# Mutating a minibinder against a phage head-tail connector protein

The target was a phage gp6-like head-tail connector protein from Hyphomicrobiales. The site was an almost entirely helical surface that mixed aliphatic and aromatic side chains with a few polar ones.

Target sequence: MTMPVTVAEAKMHLRVEDDLEDAYITGLIETATDYVESVGVASATPVAPAVRHAVLLLVAHFYENRSAAGEQPSNAIAFGVNALLAPHREATL

Starting minibinder, 94 residues: SNNFNFSPEEQKKAEEFAEANAEELSKETGFDKEFLKELFLEAQKMFDTVEEYDELIKVVKELLKDPNLSEEDRKRLEAILEIAKILRKVVAAQ

In silico complex, binder last:
């Protein structure tokens, strides 16, 4: 039902106008969401704006670098996203 | 990450580099030097090449465009940006 970012939102961010890649973009959103959860941030909606921005940045990265659309983002993305999301992590101390 | 298994000697060298550069950057910018030292050390463990630092710089600049950044989030990202620029220079000179 809800992902932290909808396909429509991702398409607007990517400037994609047709529906030809909707299934692919959905998969990228799922991958980005899995990554955000793996760094300790809840993905349940509504999400904080920083979390939404991180997901959109990851989707855009994977969309631009389709061979990199595996489980893990590049080290640059990982470092930057972790730095941004650190205060948004669930309290696990 | 890649091949970032620091030997004890590599760890010591990385810590010495981080301490020296964090002190210098702290004097120039006013950022807390212990904070900067940690970021230098973390970045050295994750990044090895000019291309990797260029990508980090691009990512951090993109994140800094977020108008909803807290002051703490912006300060952290700005520090990372400066550290990435310093380390890029070092790697480029090697």
């Amino acid at each position: 039902m809800t992902m932290p970012v909808t396909v429509a939102e991702a398409k607007m961010h990517l400037r994609v106008e047709d529906d030809l890649e909707d299934a692919y973009i959905t998969g990228l959103i799922e991958t980005a969401t899995d990554y955000v959860e793996s760094v300790g941030v809840a993905s349940a909606t509504p999400v904080a704006p920083a979390v939404r921005h991180a997901v959109l940045l990851l989707v855009a990265h994977f969309y631009e670098n389709r061979s990199a659309a595996g489980e893990q983002p590049s080290n640059a993305i990982a470092f930057g996203v972790n730095a941004l999301l650190a205060p948004h992590r669930e309290a696990t101390l | 990450s890649n091949n970032f298994n620091f030997s004890p000697e590599e760890q010591k060298k990385a810590e010495e580099f981080a301490e020296a550069n964090a002190e210098e950057l702290s004097k120039e910018t006013g950022f807390d030097k212990e904070f900067l030292k940690e970021l230098f050390l973390e970045a050295q463990k994750m990044f090895d090449t000019v291309e990797e630092y260029d990508e980090l710089i691009k990512v951090v600049k993109e994140l800094l465009k977020d108008p909803n950044l807290s002051e703490e989030d912006r300060k952290r990202l700005e520090a990372i940006l400066e550290i990435a620029k310093i380390l890029r220079k070092v790697v480029a000179a090697q």

Binding was never measured, and all structures and outcomes here are computational predictions. Each round mutated the best design so far, called the reference, and was compared with it.

## Round 1: V59E

Binder Val59, in helix 3, rested against target Ala76 and Ile77. With V59E, the binder was predicted to be weaker than the reference, and the mutation was dropped. The variant could not be placed reliably, but burying a carboxylate between nonpolar residues would probably be costly, as might the extra length.

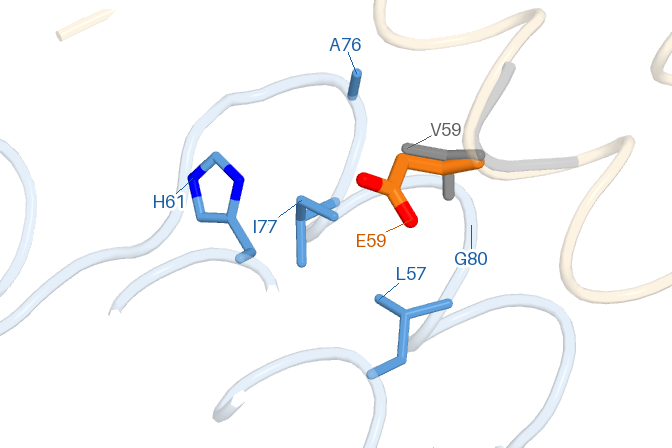
V59E laid onto the earlier pose, with the old side chain gray, the new one orange, and target residues, including Leu57, Ala76 and Ile77, blue. The close-ups each come from a single predicted structure, whose polar contacts are dashed; the text goes by what most predictions agree on, which may be fewer bonds.

## Round 2: E52Q

Binder Glu52, also in helix 3, had no lasting contact with the target. E52Q was predicted to leave binding about unchanged, so the reference stood. Glutamine found no steady partner either, suggesting that the charge here mattered little.

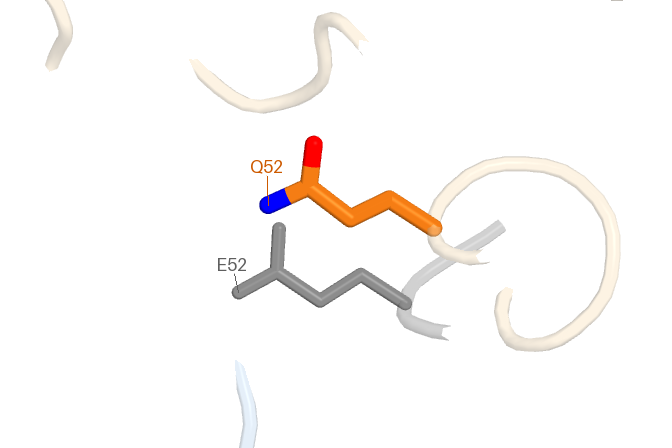
E52Q, with no target residue near enough to be drawn.

## Round 3: N68D

Asn68, in a binder loop, lay against target Pro49. Carrying N68D, the binder was expected to bind much as before, and the mutation was not kept. Aspartate only grazed Pro49, so that contact probably contributed little.

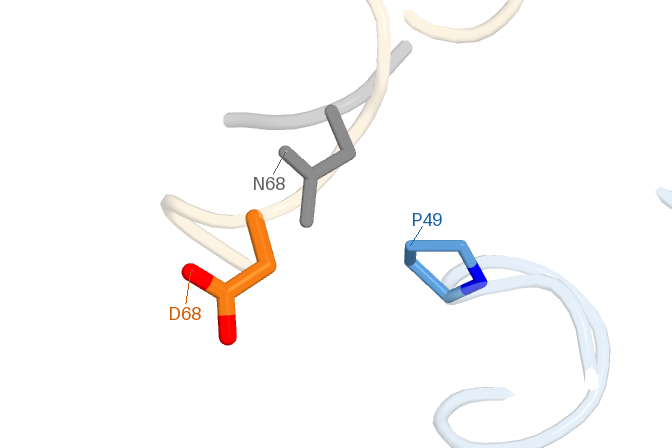
N68D beside target Pro49.

## Round 4: M46S

Binder Met46, in helix 2, packed against target Asn75 and Phe79 and made a backbone hydrogen bond to Asn75. The M46S variant and the reference were computed to bind about equally, and the reference stayed. Serine gave up the packing but kept the hydrogen bond, which may have been the more useful interaction.

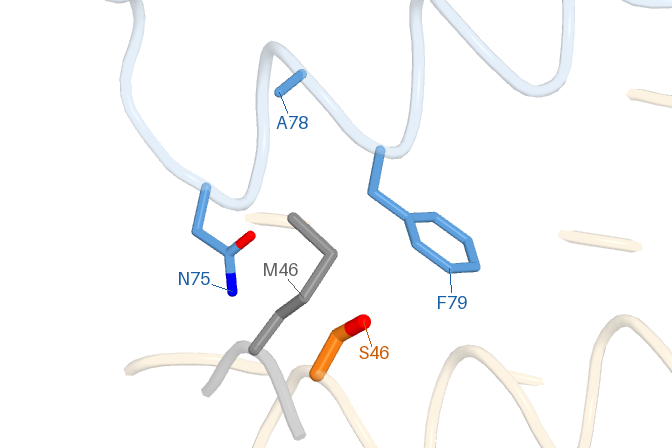
M46S with target Asn75, Ala78 and Phe79.

## Round 5: M46F

M46F replaced the same methionine, on target Asn75 and Phe79, with an aromatic residue. This binder was modelled to engage the target about as tightly as the reference, and was not adopted. Phe46 only brushed Asn75, while binder Arg76 gained a hydrogen bond to the backbone of target Leu84. The gain may have offset the losses.

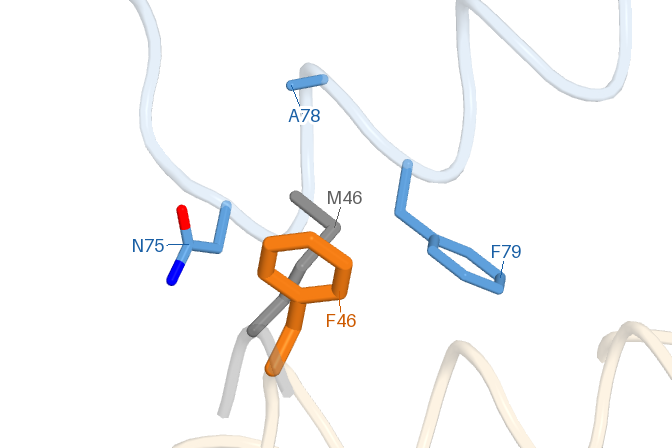
M46F with target Asn75, Ala78 and Phe79.

## Round 6: R76A

Binder Arg76, in helix 4, made only glancing contact with target Ala83. The predicted effect of R76A on binding was unfavorable, so arginine stayed. Alanine had no steady contact, but losing so faint a touch hardly explains the result. Arginine may have contributed through its charge or by supporting the binder's fold.

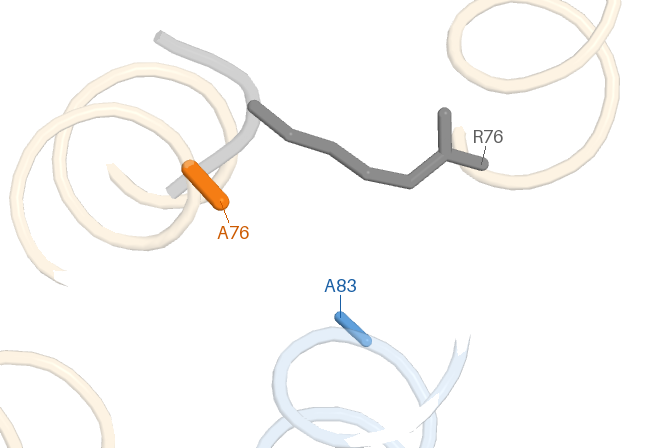
R76A near target Ala83.

## Round 7: I80M

Binder Ile80, a turn further along helix 4, sat on target Ala83. I80M gave a weaker predicted binder than the reference and was discarded. Yet methionine reached target Phe79 and Gly80 as well as Ala83, and binder Asn2 gained a hydrogen bond to target Asn75. These added contacts do not account for the loss; perhaps the flexible chain fitted less well than the compact, branched isoleucine.

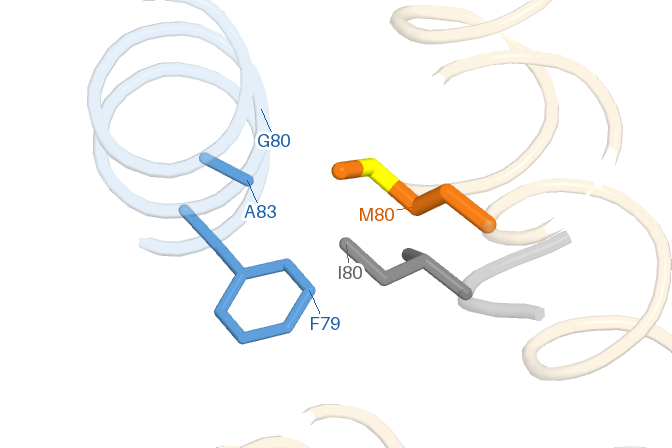
I80M with target Phe79, Gly80 and Ala83.

## Round 8: M46D

M46D put an acid where binder Met46 had touched target Asn75 and Phe79. Binding was predicted to be essentially unchanged, and methionine was retained. Like serine, aspartate kept only the backbone hydrogen bond to Asn75. With small, aromatic and acidic residues all tolerated, this side chain appeared to matter little.

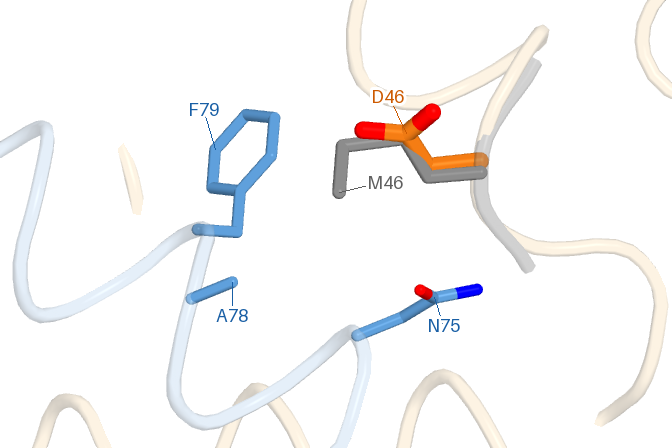
M46D with target Asn75, Ala78 and Phe79.

## Round 9: E42H, E55L, D73L and I80V

Four binder positions changed together. Glu42 in helix 2 had touched target Phe79, Glu55 in helix 3 had touched target Ala76, and Asp73 and Ile80 in helix 4 had met target Leu84 and Ala83, respectively. With E42H, E55L, D73L and I80V, the binder was predicted to bind far less readily than the reference, and the set was rejected.

No dependable pose emerged, and no single mutation can be blamed. Removing three acids and shortening a nonpolar contact may have disturbed several parts of the interface at once.

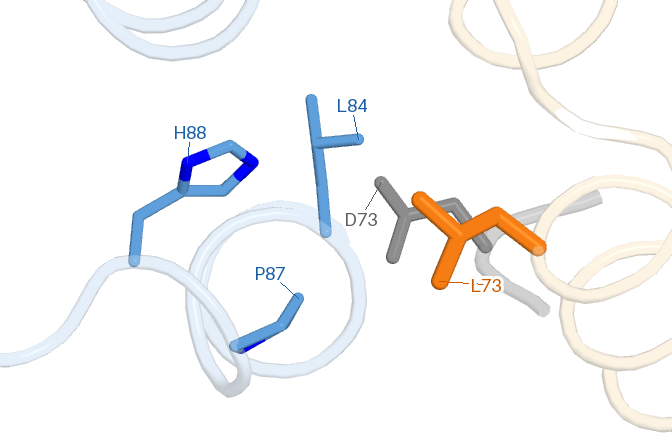
D73L laid onto the earlier pose, with target Leu84, Pro87 and His88.

## Round 10: V59Y

V59Y placed a large aromatic residue where binder Val59 met target Ala76 and Ile77. The variant was computed to bind more weakly than the reference and was set aside. Its placement was uncertain, but the ring plausibly needed more room than the interface offered.

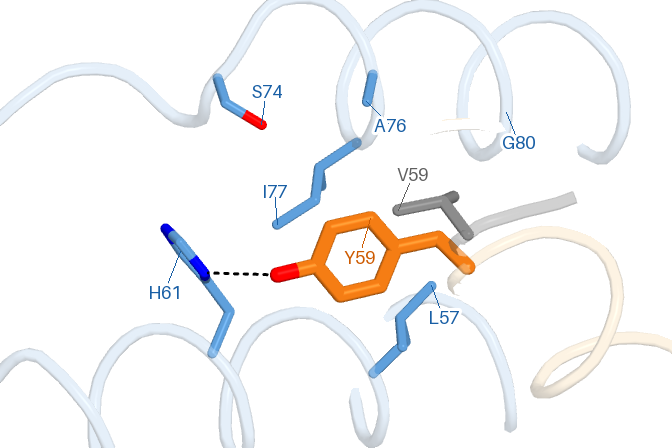
V59Y among target Leu57, His61, Ser74, Ala76, Ile77 and Gly80.

## Round 11: F47Y

Binder Phe47, in the loop after helix 2, lay against target Asn75, Ala76 and Phe79. The binder bearing F47Y was predicted to engage the target far less tightly than the reference, so phenylalanine stayed. One added hydroxyl left the complex without a convincing arrangement. The ring tip may have occupied a snug spot with neither space nor a hydrogen-bond partner for it.

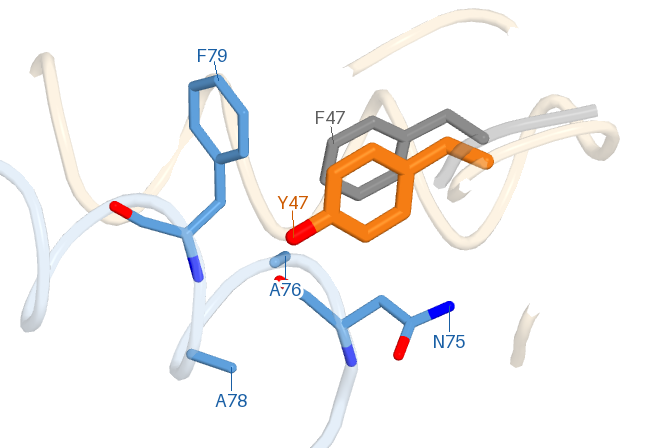
F47Y laid onto the earlier pose, with target Asn75, Ala76, Ala78 and Phe79.

## Round 12: E52W

E52W put tryptophan in place of binder Glu52, which had no steady target partner. Its computed effect on binding was unfavorable, and it was not carried forward. The pose was too uncertain for contacts to explain this. Since glutamine had been tolerated, bulk or hydrophobicity was a likelier cause than lost charge.

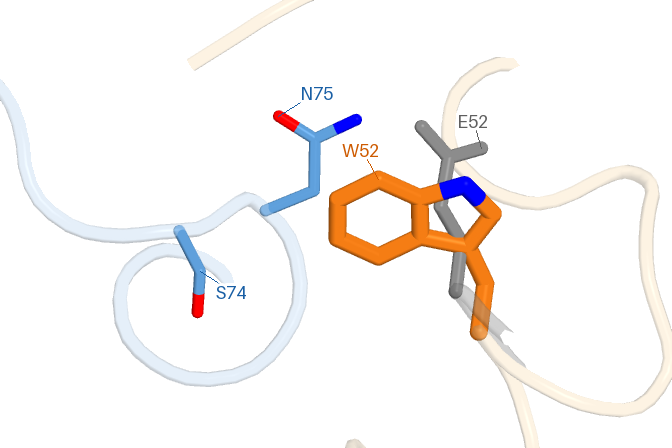
E52W near target Ser74 and Asn75.

## Round 13: E62R

Binder Glu62, in helix 3, leaned on target Leu57. With E62R, the binder was predicted to be comparable to the reference, which stayed in place. Arginine also leaned on Leu57, suggesting that the contact used the aliphatic stem common to both residues, whatever the charge at the tip.

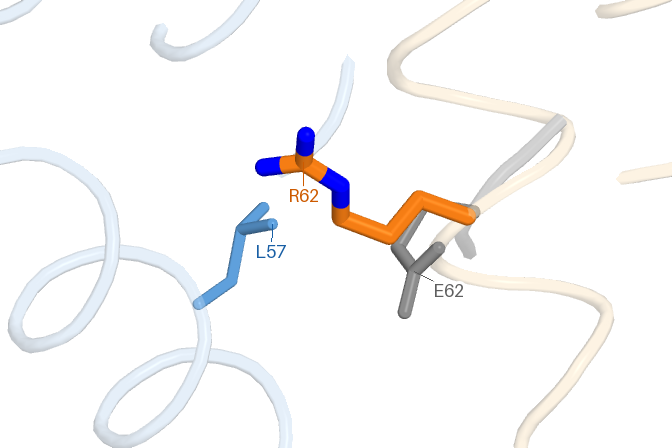
E62R beside target Leu57.

## Round 14: V59M

V59M exchanged the binder valine on target Ala76 and Ile77 for a longer nonpolar residue. It was predicted to make a poorer binder than the reference and was dropped. Again there was no trustworthy pose. Glutamate, tyrosine and methionine differ chemically but are all larger than valine, which pointed to crowding.

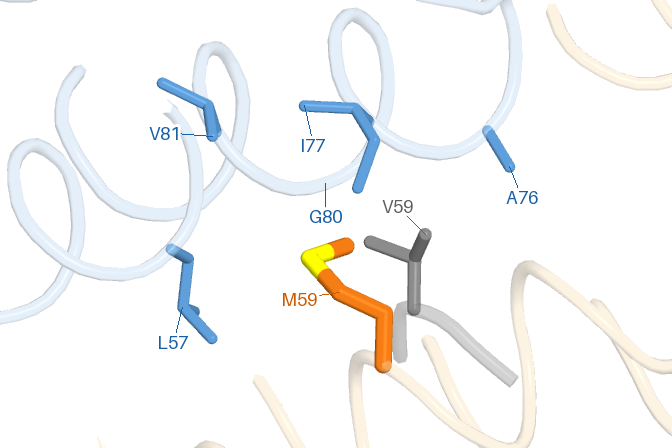
V59M among target Leu57, Ala76, Ile77, Gly80 and Val81.

## Round 15: L63V

Binder Leu63, in helix 3, contacted target Leu57 and Gly80. After L63V, the binder was expected to bind about as before, and leucine was kept. Valine touched target His53, Leu57 and Leu84, while binder Asp73 lost its contact with Leu84. This patch seemed to accept either branched nonpolar residue by redistributing contacts.

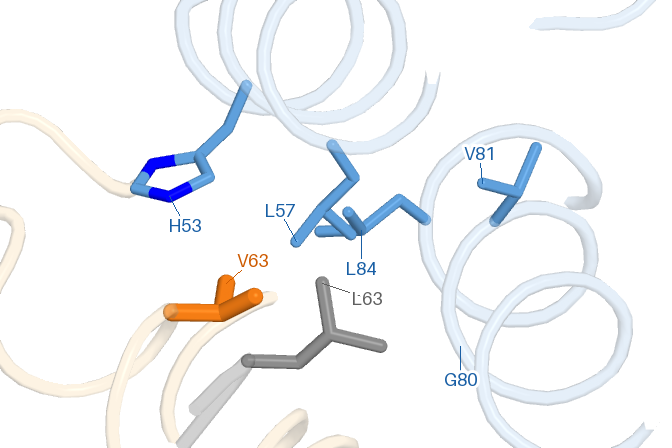
L63V among target His53, Leu57, Gly80, Val81 and Leu84.

## Round 16: F47M, E62D, A84G and K85I

This round combined F47M, E62D, A84G and K85I. Binder Phe47 had covered target Asn75, Ala76 and Phe79, and binder Glu62 had touched target Leu57. Ala84 and Lys85, in binder helix 4, had no steady target contacts. The variant was predicted to bind more tightly and became the reference, with all four mutations.

Met47 kept the phenylalanine's partners, Asp62 only skimmed target His53, and Gly84 and Ile85 remained off the interface. Binder Leu39 gained contact with target Ala83, and binder Leu63 with target His53. Binder Val59 shifted from target Ala76 and Ile77 toward Leu57, and binder Leu56 left Ala76. A pliable methionine may have let the helices settle differently, but none of the mutations was tested alone.

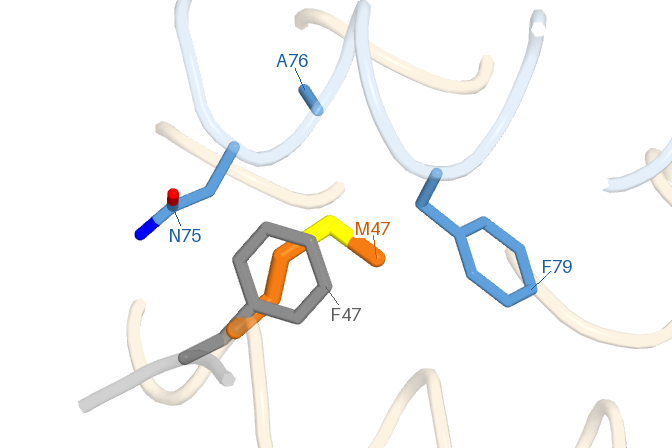
F47M with target Asn75, Ala76 and Phe79.

## Round 17: D66L

In the new reference, binder Asp66, in the loop after helix 3, lay against target His53 and hydrogen-bonded to it. The binder bearing D66L was modelled to engage the target more tightly, and it became the reference in turn.

Leucine packed instead against target His13 and Leu56. Binder Glu42 gained packing and a hydrogen bond with target Asn82, and binder Glu52 a hydrogen bond to target Asn75. Binder Met46, Leu63 and Asn68 lost packing on target Asn75, Leu84 and Pro49, respectively. Covering nonpolar surface, together with the new polar contacts, probably outweighed these losses and that of the bond to His53.

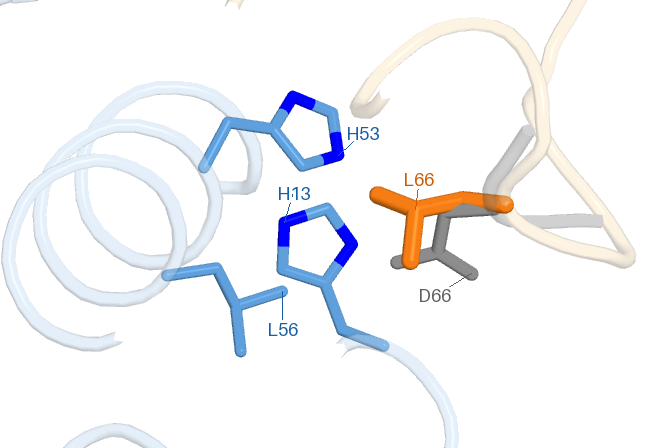
D66L with target His13, His53 and Leu56, the old binder laid onto the new pose.

## Round 18: V59G

In this reference, binder Val59 touched target Leu57 and Ile77, and V59G removed its side chain. The predicted effect on binding was favorable, and the mutation was kept.

Glycine scarcely reached Leu57, but binder Glu55 gained a hydrogen bond to target His61, and binder Arg76 settled against target Leu84. Binder Met47 and Glu52 lost their contacts with target Asn75. Glycine usually costs helix stability, but here it probably let helix 3 approach more closely. That fits the losses with larger residues, although those were tested in the starting design.

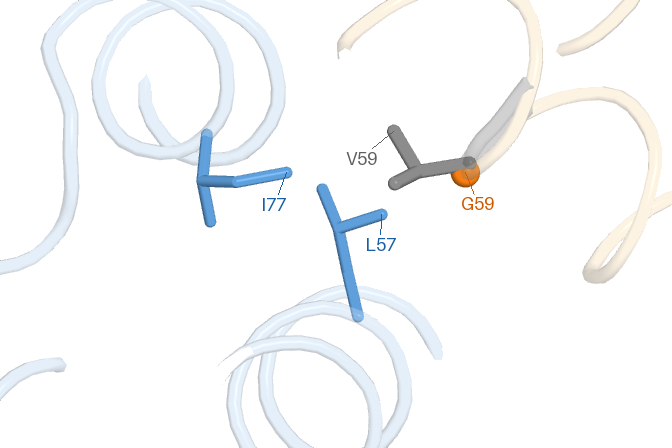
V59G with target Leu57 and Ile77.

## The design with F47M, V59G, E62D, D66L, A84G and K85I

The round 18 variant was the best overall. It was predicted to bind far better than the starting design, with a confidently modelled interface.

Final sequence: SNNFNFSPEEQKKAEEFAEANAEELSKETGFDKEFLKELFLEAQKMMDTVEEYDELIKGVKDLLKLPNLSEEDRKRLEAILEIGIILRKVVAAQ

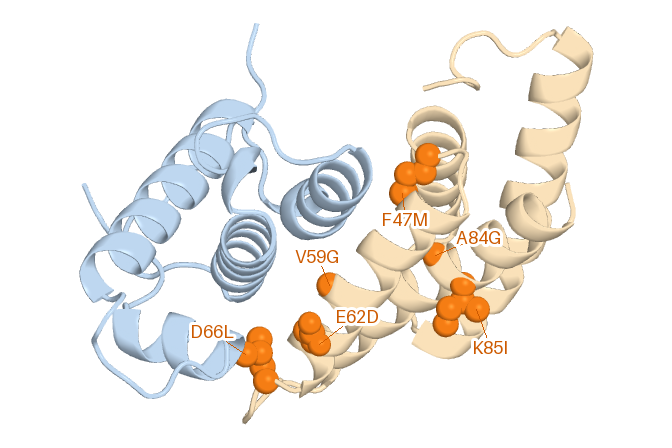
The final complex, with the target pale blue, the binder pale orange and side chains that differ from the start as orange spheres.

## What this target wants from a binder

The predictions favored a largely nonpolar collar around target Phe79, formed by binder Leu39, Glu42, Ala43, Met46, Met47 and Leu56. Position 46 was permissive, whereas position 47 suited phenylalanine or, among other mutations, methionine. They also favored aliphatic residues at binder positions 63 and 66, together covering target His13, His53, Leu56 and Leu57, and glycine at binder position 59.

Binder Ile80 and Arg76 were worth preserving over target Ala83 and Leu84. Binder Phe35 covered target Ala86 and Pro87, and binder Asp73 met target Pro49 and His53. Hydrogen bonds ran from binder Glu42 to target Asn82 and from binder Glu55 to target His61 and Ser74, though neither glutamate was tested alone.

On the binder, the predictions argued against residues larger than valine at 59, tyrosine at 47, tryptophan at 52, alanine at 76, methionine at 80, and the combined replacement of positions 42, 55, 73 and 80. Overall, they appeared to favor close fit over added bulk, with nonpolar cover where the target had room and a minimal side chain where the helices met.